# Side-chain preferences of a minibinder against a cupin domain

The binder covers a patch of strands and loops on a cupin type-1 domain-containing protein from *Blastopirellula marina*. Near the target's N terminus, adjacent prolines and a phenylalanine offer nonpolar surface, bordered by polar and charged residues. The 89-residue minibinder meets this patch mainly through its own strands. All structures and outcomes here are computed rather than measured, and real binding may differ.

Target sequence: MDIVNLNDAPPFTTKDGSEIRELLAHRNSCIEKQSLAEARLPPGTSTTAHYHPKTEEIYYITHGQGRMQIGDELKDVVVGDSIAIPPGQVHQITNTGSETLRLLCCCAPAYEHDDTILVEPEEG

Starting binder: LKYRIKNMYMRGKEDFSEEEIEEIIKKGLEKLEEEENIEEDIEIKEPIGKFWMEAWRVPQKGTIQINLYIKSKDGKRLWINLELEEIKR

Modelled complex:
Amino acid sequence: MDIVNLNDAPPFTTKDGSEIRELLAHRNSCIEKQSLAEARLPPGTSTTAHYHPKTEEIYYITHGQGRMQIGDELKDVVVGDSIAIPPGQVHQITNTGSETLRLLCCCAPAYEHDDTILVEPEEG
Amino acid sequence: LKYRIKNMYMRGKEDFSEEEIEEIIKKGLEKLEEEENIEEDIEIKEPIGKFWMEAWRVPQKGTIQINLYIKSKDGKRLWINLELEEIKR
Repeated sequence: MDIVNLNDAPPFTTKDGSEIRELLAHRNSCIEKQSLAEARLPPGTSTTAHYHPKTEEIYYITHGQGRMQIGDELKDVVVGDSIAIPPGQVHQITNTGSETLRLLCCCAPAYEHDDTILVEPEEG
Repeated sequence: LKYRIKNMYMRGKEDFSEEEIEEIIKKGLEKLEEEENIEEDIEIKEPIGKFWMEAWRVPQKGTIQINLYIKSKDGKRLWINLELEEIKR
């Protein structure tokens, strides 16, 4: 039986700059078609705007508050909100609160780092 | 270019020997110079199991992240994250 406690998952920083704890995915469990992770953002920070050509995502806010952007749409989000992100849609979330923003990320198919395309390149 | 390990986190290390863990990390660092996403079998004195690796750059930090995943033949799992900093001349 594959069980991962959040407190035992190694943290890392993904391409979008958020701190990720991968919980269940296709390389660390028997799950093949989806993945679950937790993302954390310090106050006043944002992910880098990005999209996933293949993967659809659901964000579920567990702590804090933020502002979600998908394409041209911008919405404030709070604990308990579920956010649907279709494949190919540029999205970005900002922590607008004073505590760490924490959210679950569900991906189908399972998250791949090379399936993350950053949109706002630095001009040099 | 050479890399310095800035941070390392592990899950499941209790099921693997120190020698096995050291060889897995060594393999991951060697493969980083060749390819970013790798899946293959790994053996030391005896077969350990399946090895998978992924690596990516984090522009915001100027670092490279690596995830190393092992599934042993008896179903034990090891997961290692390395945060690497390039050593500049």

Each step mutates the parent, the best design so far, and is judged against it.

## Step 1: P59D

Binder Pro59 lies in a loop against target Leu118. With aspartate here, predicted binding is weaker, and the parent is kept. The variant cannot be placed reliably on the target. A charged side chain probably suits leucine poorly, and the loop may also miss proline's rigidity.

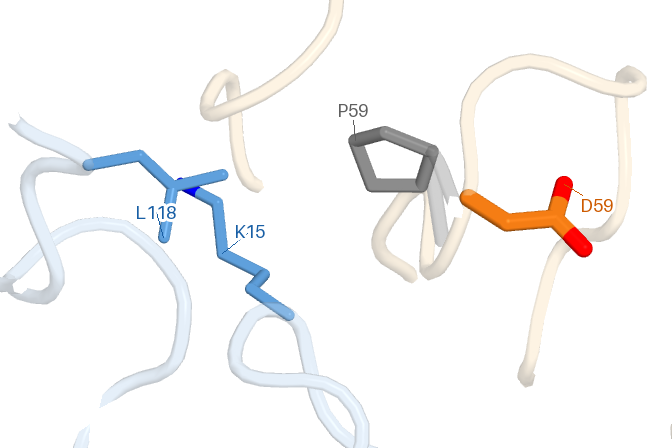
P59D superimposed on the parent's pose near target Lys15 and Leu118, with the old side chain gray, the new one orange and target residues blue. Dashes in these pictures mark polar contacts in a single prediction; the text goes by what most predictions agree on, which may be fewer bonds.

## Step 2: V58I, K61L and R77E

The binder's Val58 (strand 3) and Lys61 (a loop) both touch target Thr13. Its Arg77 (strand 5) lies against target Asn28 and Ser29, hydrogen-bonding to the latter's backbone. Predicted affinity falls, and the mutations are discarded. No dependable pose emerges, so contacts cannot show which is responsible.

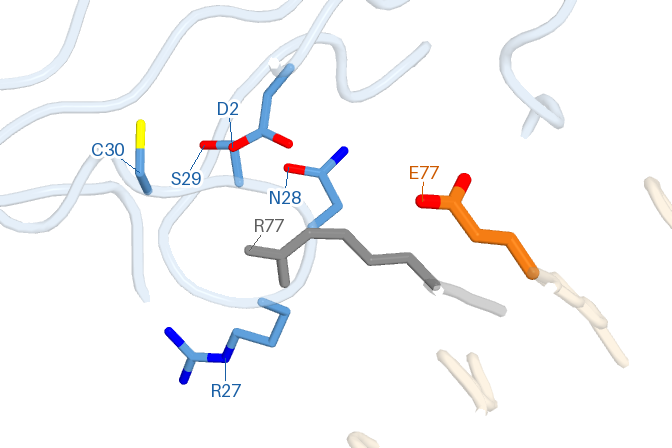
R77E beside target Asp2, Arg27, Asn28, Ser29 and Cys30.

## Step 3: Y9I, W52D and Q60E

Binder Tyr9 (strand 1) rests on target Pro10 and Pro11, and binder Trp52 (strand 3) on target Arg27. The binder's loop residue Gln60 touches target Gly17 and hydrogen-bonds to Thr48 and the Lys15 backbone. The combination is predicted to destabilize the complex and is dropped. Its pose is uncertain; removing two aromatic side chains may contribute, but neither loss is isolated.

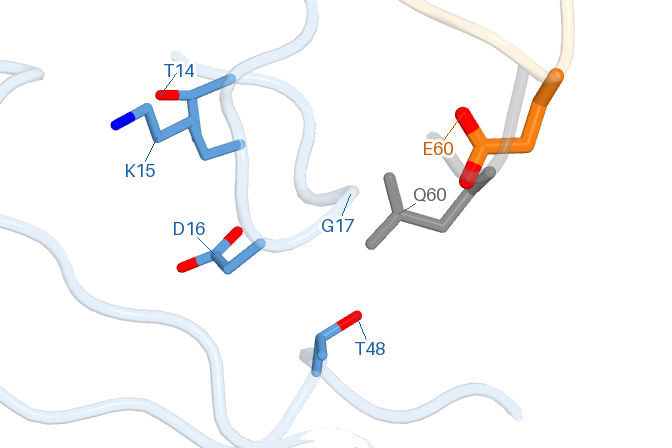
Q60E with target Thr14, Lys15, Asp16, Gly17 and Thr48.

## Step 4: W79Q

On binder strand 5, Trp79 contacts target Pro10, Phe12 and Glu22. Glutamine makes predicted binding much stronger, and this variant becomes the parent.

Gln79 retains only the Pro10 contact, but nearby binder Asn81 now touches target Pro10 and hydrogen-bonds to the backbone of both Pro10 and Pro11. The bulky indole may have kept this strand from settling against the target.

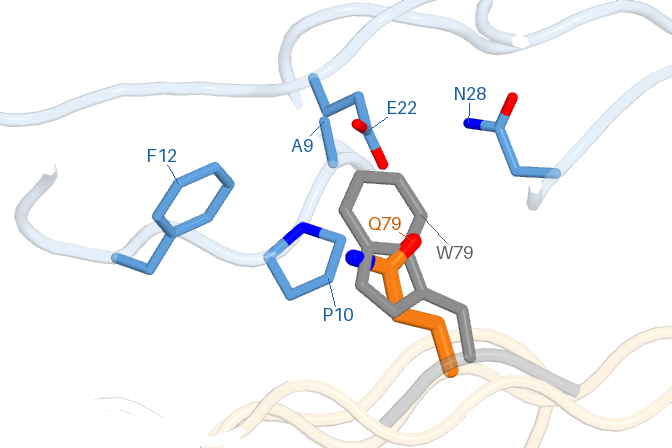
W79Q among target Pro10, Phe12, Glu22 and Asn28.

## Step 5: M10T, E54H and V58Y

Binder Met10 (strand 1) grazes target Pro10. On strand 3, binder Glu54 forms a salt bridge with target Arg27 and a hydrogen bond with His113, while binder Val58 touches target Thr13. Predicted affinity falls sharply, so the parent stands.

Thr10 makes no lasting contact, His54 loses the salt bridge, and Tyr58 gains a hydrogen bond to the target's Thr13 backbone. The binder shifts, giving up some strand 1 contacts with the target prolines. The lost charge is a plausible cause, though the three effects cannot be separated.

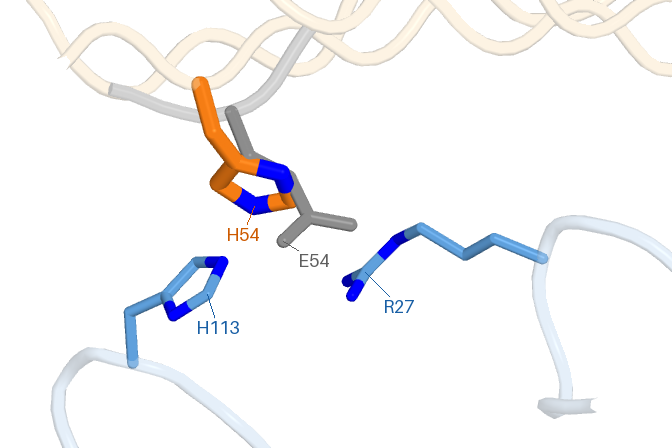
E54H with target Arg27 and His113.

## Step 6: Y9D, Y69M and R77Y

Binder Tyr9 covers target Pro10 and Pro11. Binder Tyr69 (strand 4) hydrogen-bonds to target Glu22 and touches Arg27 and Asn28, while binder Arg77 pairs with target Asp2 and contacts Asn28 and Ser29. Predicted binding is essentially unchanged, and the parent is retained.

Asp9, Met69 and Tyr77 still touch target Pro11, Arg27 and Asn28, respectively. New hydrogen bonds from binder Gln60 and Gln65 to the target backbone may offset the polar contacts lost.

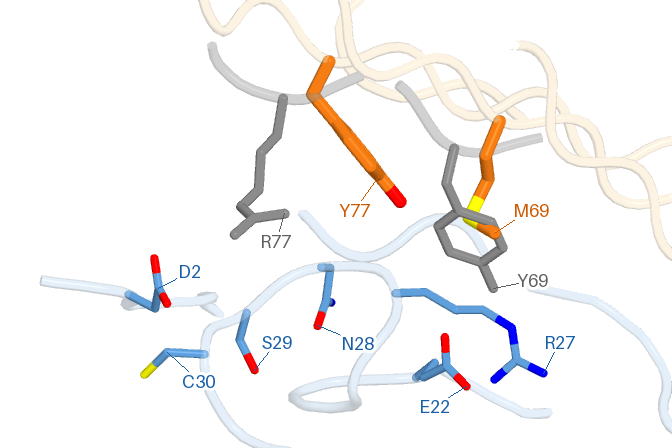
R77Y and Y69M near target Asp2, Glu22, Arg27, Asn28 and Ser29.

## Step 7: W56S

Trp56, on binder strand 3, sits among target Phe12, Thr14, Lys15 and His113 and hydrogen-bonds to the Thr13 backbone. Serine is predicted to destabilize the complex severely and is rejected. It only brushes Phe12, and the binder moves on the target. Serine is probably far too small to fill the space the indole occupied.

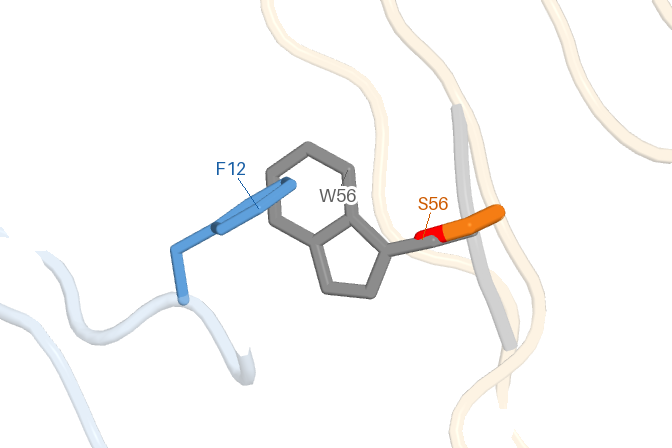
W56S near target Phe12, with the parent superimposed on the variant's pose.

## Step 8: E35L

Glu35, in the binder's first helix, has no persistent contact with the target. Predicted affinity holds about level, and the mutation is not adopted. Leucine makes no lasting contact either, which likely explains the indifference.

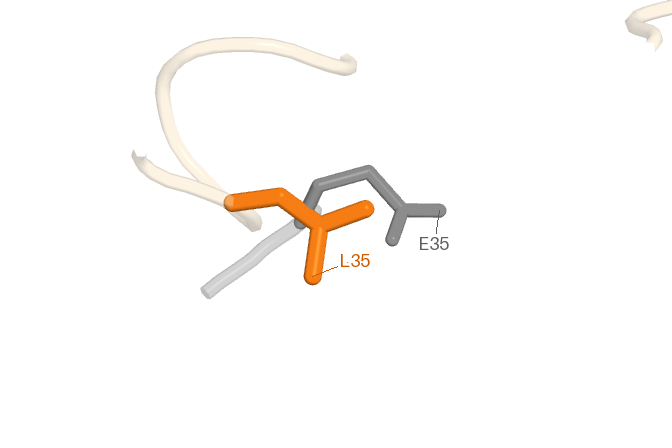
E35L, with no target residue near enough to draw.

## Step 9: Y9N, R11K and K50P

Binder Tyr9 lies on the target prolines, and its strand neighbour Arg11 touches target Val4 and Pro10 and hydrogen-bonds to the Ile3 backbone. Lys50, in a binder loop, has no regular partner on the target. Predicted affinity rises, and all three mutations pass into the new parent.

Asn9 keeps both proline contacts and adds a hydrogen bond to the target's Pro11 backbone. Lys11 touches target Pro10, while Pro50 stays out of contact. Elsewhere, binder Lys71 gains hydrogen bonds to the backbone of target His26 and Ser29. These added bonds may explain the gain, but no single mutation can be credited.

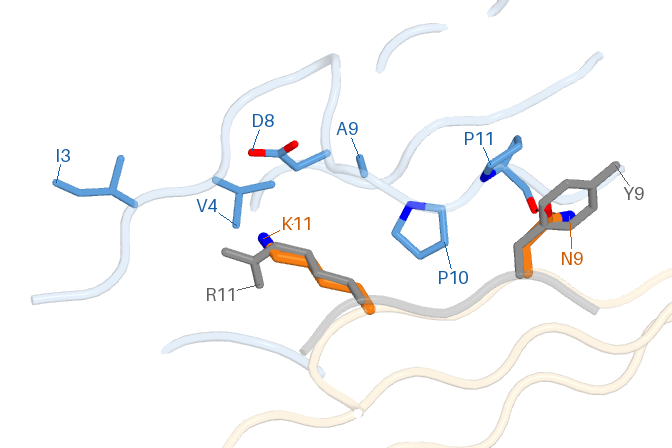
R11K and Y9N alongside target Ile3, Val4, Pro10 and Pro11.

## Step 10: M10I

Binder Met10 makes only glancing contact with target Pro10. Isoleucine leaves predicted binding much as it was, and methionine stays. The new contact is equally marginal, probably because alternating strand residues face opposite ways and the neighbours on either side face the target.

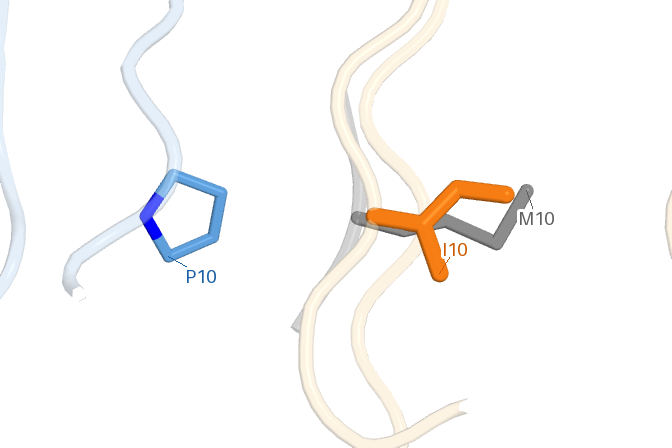
M10I next to target Pro10.

## Step 11: Q65L

Gln65, on binder strand 4, rests against target Phe12. Predicted binding is much weaker with leucine, which is discarded. Leu65 scarcely reaches target Phe12 and Thr13, and binder Asn81 loses its hydrogen bonds to the target prolines' backbone. Glutamine may therefore help position Asn81, a role a nonpolar side chain would fill poorly.

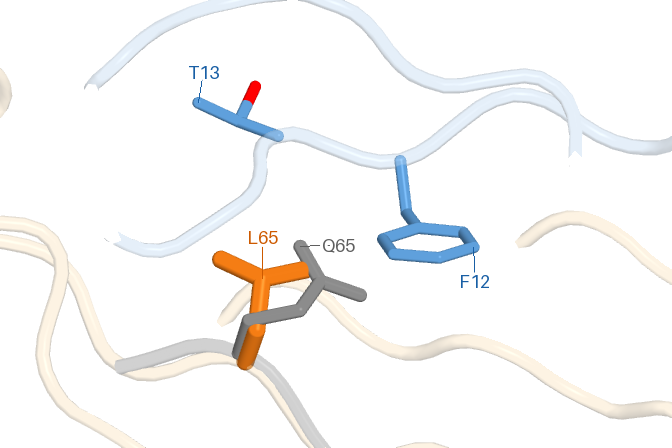
Q65L with target Phe12 and Thr13.

## Step 12: D41E, W56M and R77D

Binder Asp41 sits in a loop without lasting target contact, and binder Trp56 lies between target Phe12 and His113. Binder Arg77 engages target Asp2 and the Asn28 backbone. Together the mutations lower predicted affinity, and the parent remains.

Glu41 likewise finds no partner. Met56 preserves the packing but lacks the hydrogen bond to target Thr13, Asp77 disengages, and binder Lys71 loses its bonds to the target backbone. The missing indole bond and repulsion between Asp77 and target Asp2 could both contribute.

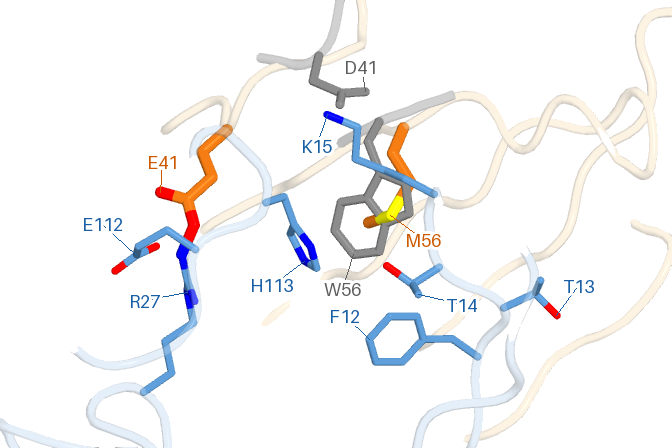
W56M and D41E, with target residues including Phe12, Thr13, Lys15 and His113.

## Step 13: E54D

Binder Glu54 pairs with target Arg27 and touches His113, but also lies near the like-charged target Glu112. Shortening it to aspartate is predicted to stabilize the complex, giving a new parent.

Asp54 keeps the same partners, including Glu112. The gains appear elsewhere: binder Glu43 touches target Asp114 and hydrogen-bonds to its backbone, and binder Lys45 meets target Glu112. The shorter acid may let this edge of the binder approach more closely.

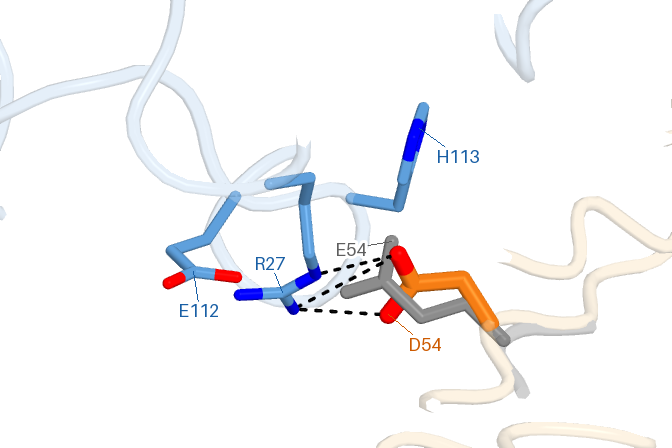
E54D among target Arg27, Glu112 and His113.

## Step 14: E43D

The binder's loop residue Glu43 forms a salt bridge with target Lys15 besides contacting Asp114. Predicted affinity hardly moves, so glutamate is kept. Asp43 loses the bridge and sits near the charge of target Asp114, but it hydrogen-bonds to target His113, as do the backbones of binder Ile44 and Ala55. Gains and losses appear to cancel.

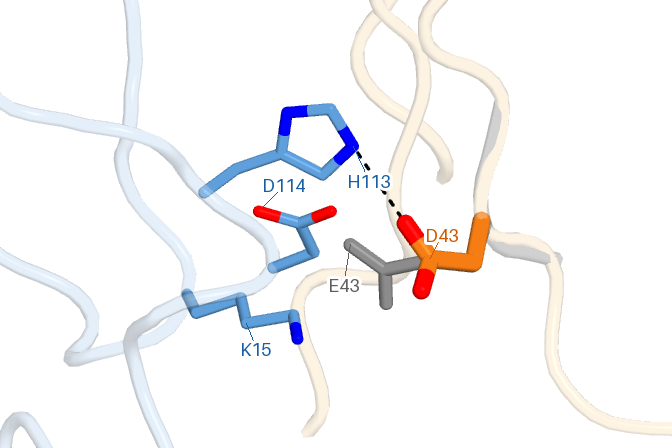
E43D near target Lys15, His113 and Asp114.

## Step 15: D54T

Binder Asp54 bridges to target Arg27 and lies against His113. With threonine, predicted binding is far weaker, and the mutation is dropped. Thr54 touches both residues but cannot form the salt bridge, and binder Glu43 loses its hydrogen bond to target Asp114. Since threonine and aspartate are similar in size, charge is the likely difference, consistent with the variant containing E54H.

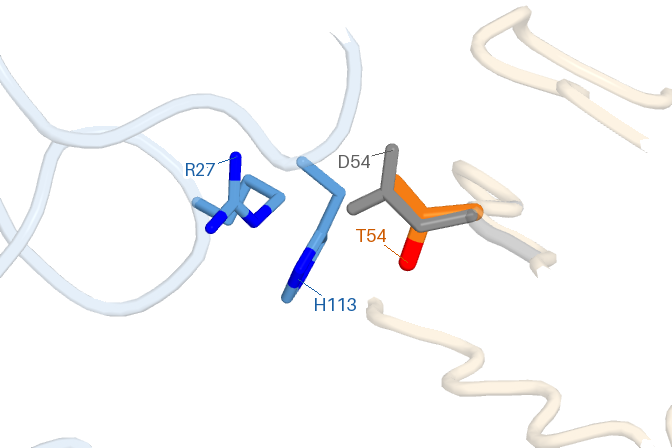
D54T beside target Arg27 and His113.

## Step 16: N67M

Asn67, on binder strand 4, touches target Phe12. Predicted affinity falls steeply with methionine, and the parent is kept. Met67 still meets Phe12, while binder Lys11 loses contact with target Val4 and binder Lys71 loses its bond to target His26. The longer side chain may crowd the interface, but these modest changes do not fully explain the drop.

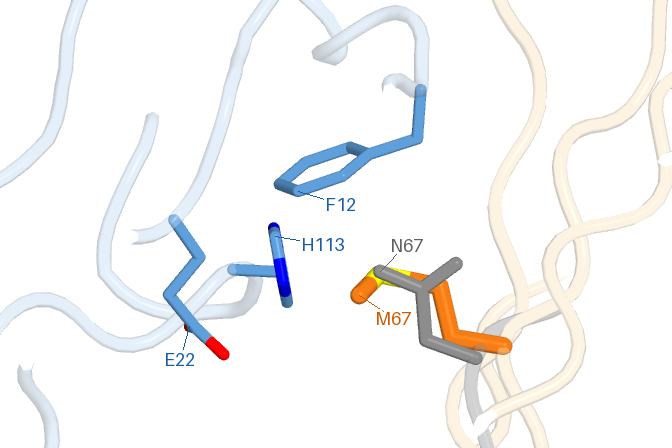
N67M with target Phe12, Glu22 and His113.

## The design combining Y9N, R11K, K50P, E54D and W79Q

The best design overall comes from step 13, and its predicted binding is much stronger than that of the starting binder.

Final binder: LKYRIKNMNMKGKEDFSEEEIEEIIKKGLEKLEEEENIEEDIEIKEPIGPFWMDAWRVPQKGTIQINLYIKSKDGKRLQINLELEEIKR

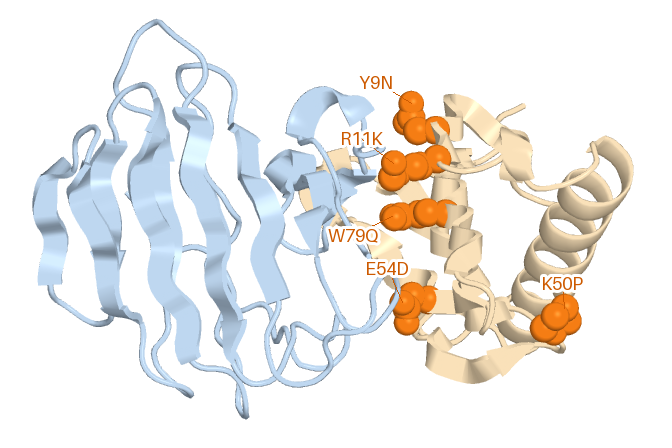
The final complex, with the target pale blue, the binder pale orange and side chains that differ from the start as orange spheres.

The predictions favor a binder anchored by tryptophan at position 56, between target Phe12 and His113, and by an acid at position 54, preferably aspartate, facing target Arg27. Along target Pro10 to Phe12 they favor amide side chains: binder Gln65, Asn67 and Gln79, with Asn81 and Asn9 bonding to the target backbone, though the last two are not tested alone. Proline is preferred to aspartate at position 59, while positions 10, 35 and 43 tolerate the replacements tried.

The changes to avoid, by these predictions, are a small residue at 56, a neutral one at 54 and, less certainly, an acid at 77. Although target Phe12 might seem to invite hydrophobic partners, leucine at 65, methionine at 67 and tryptophan at 79 each give much weaker predicted binding than the amide at that position.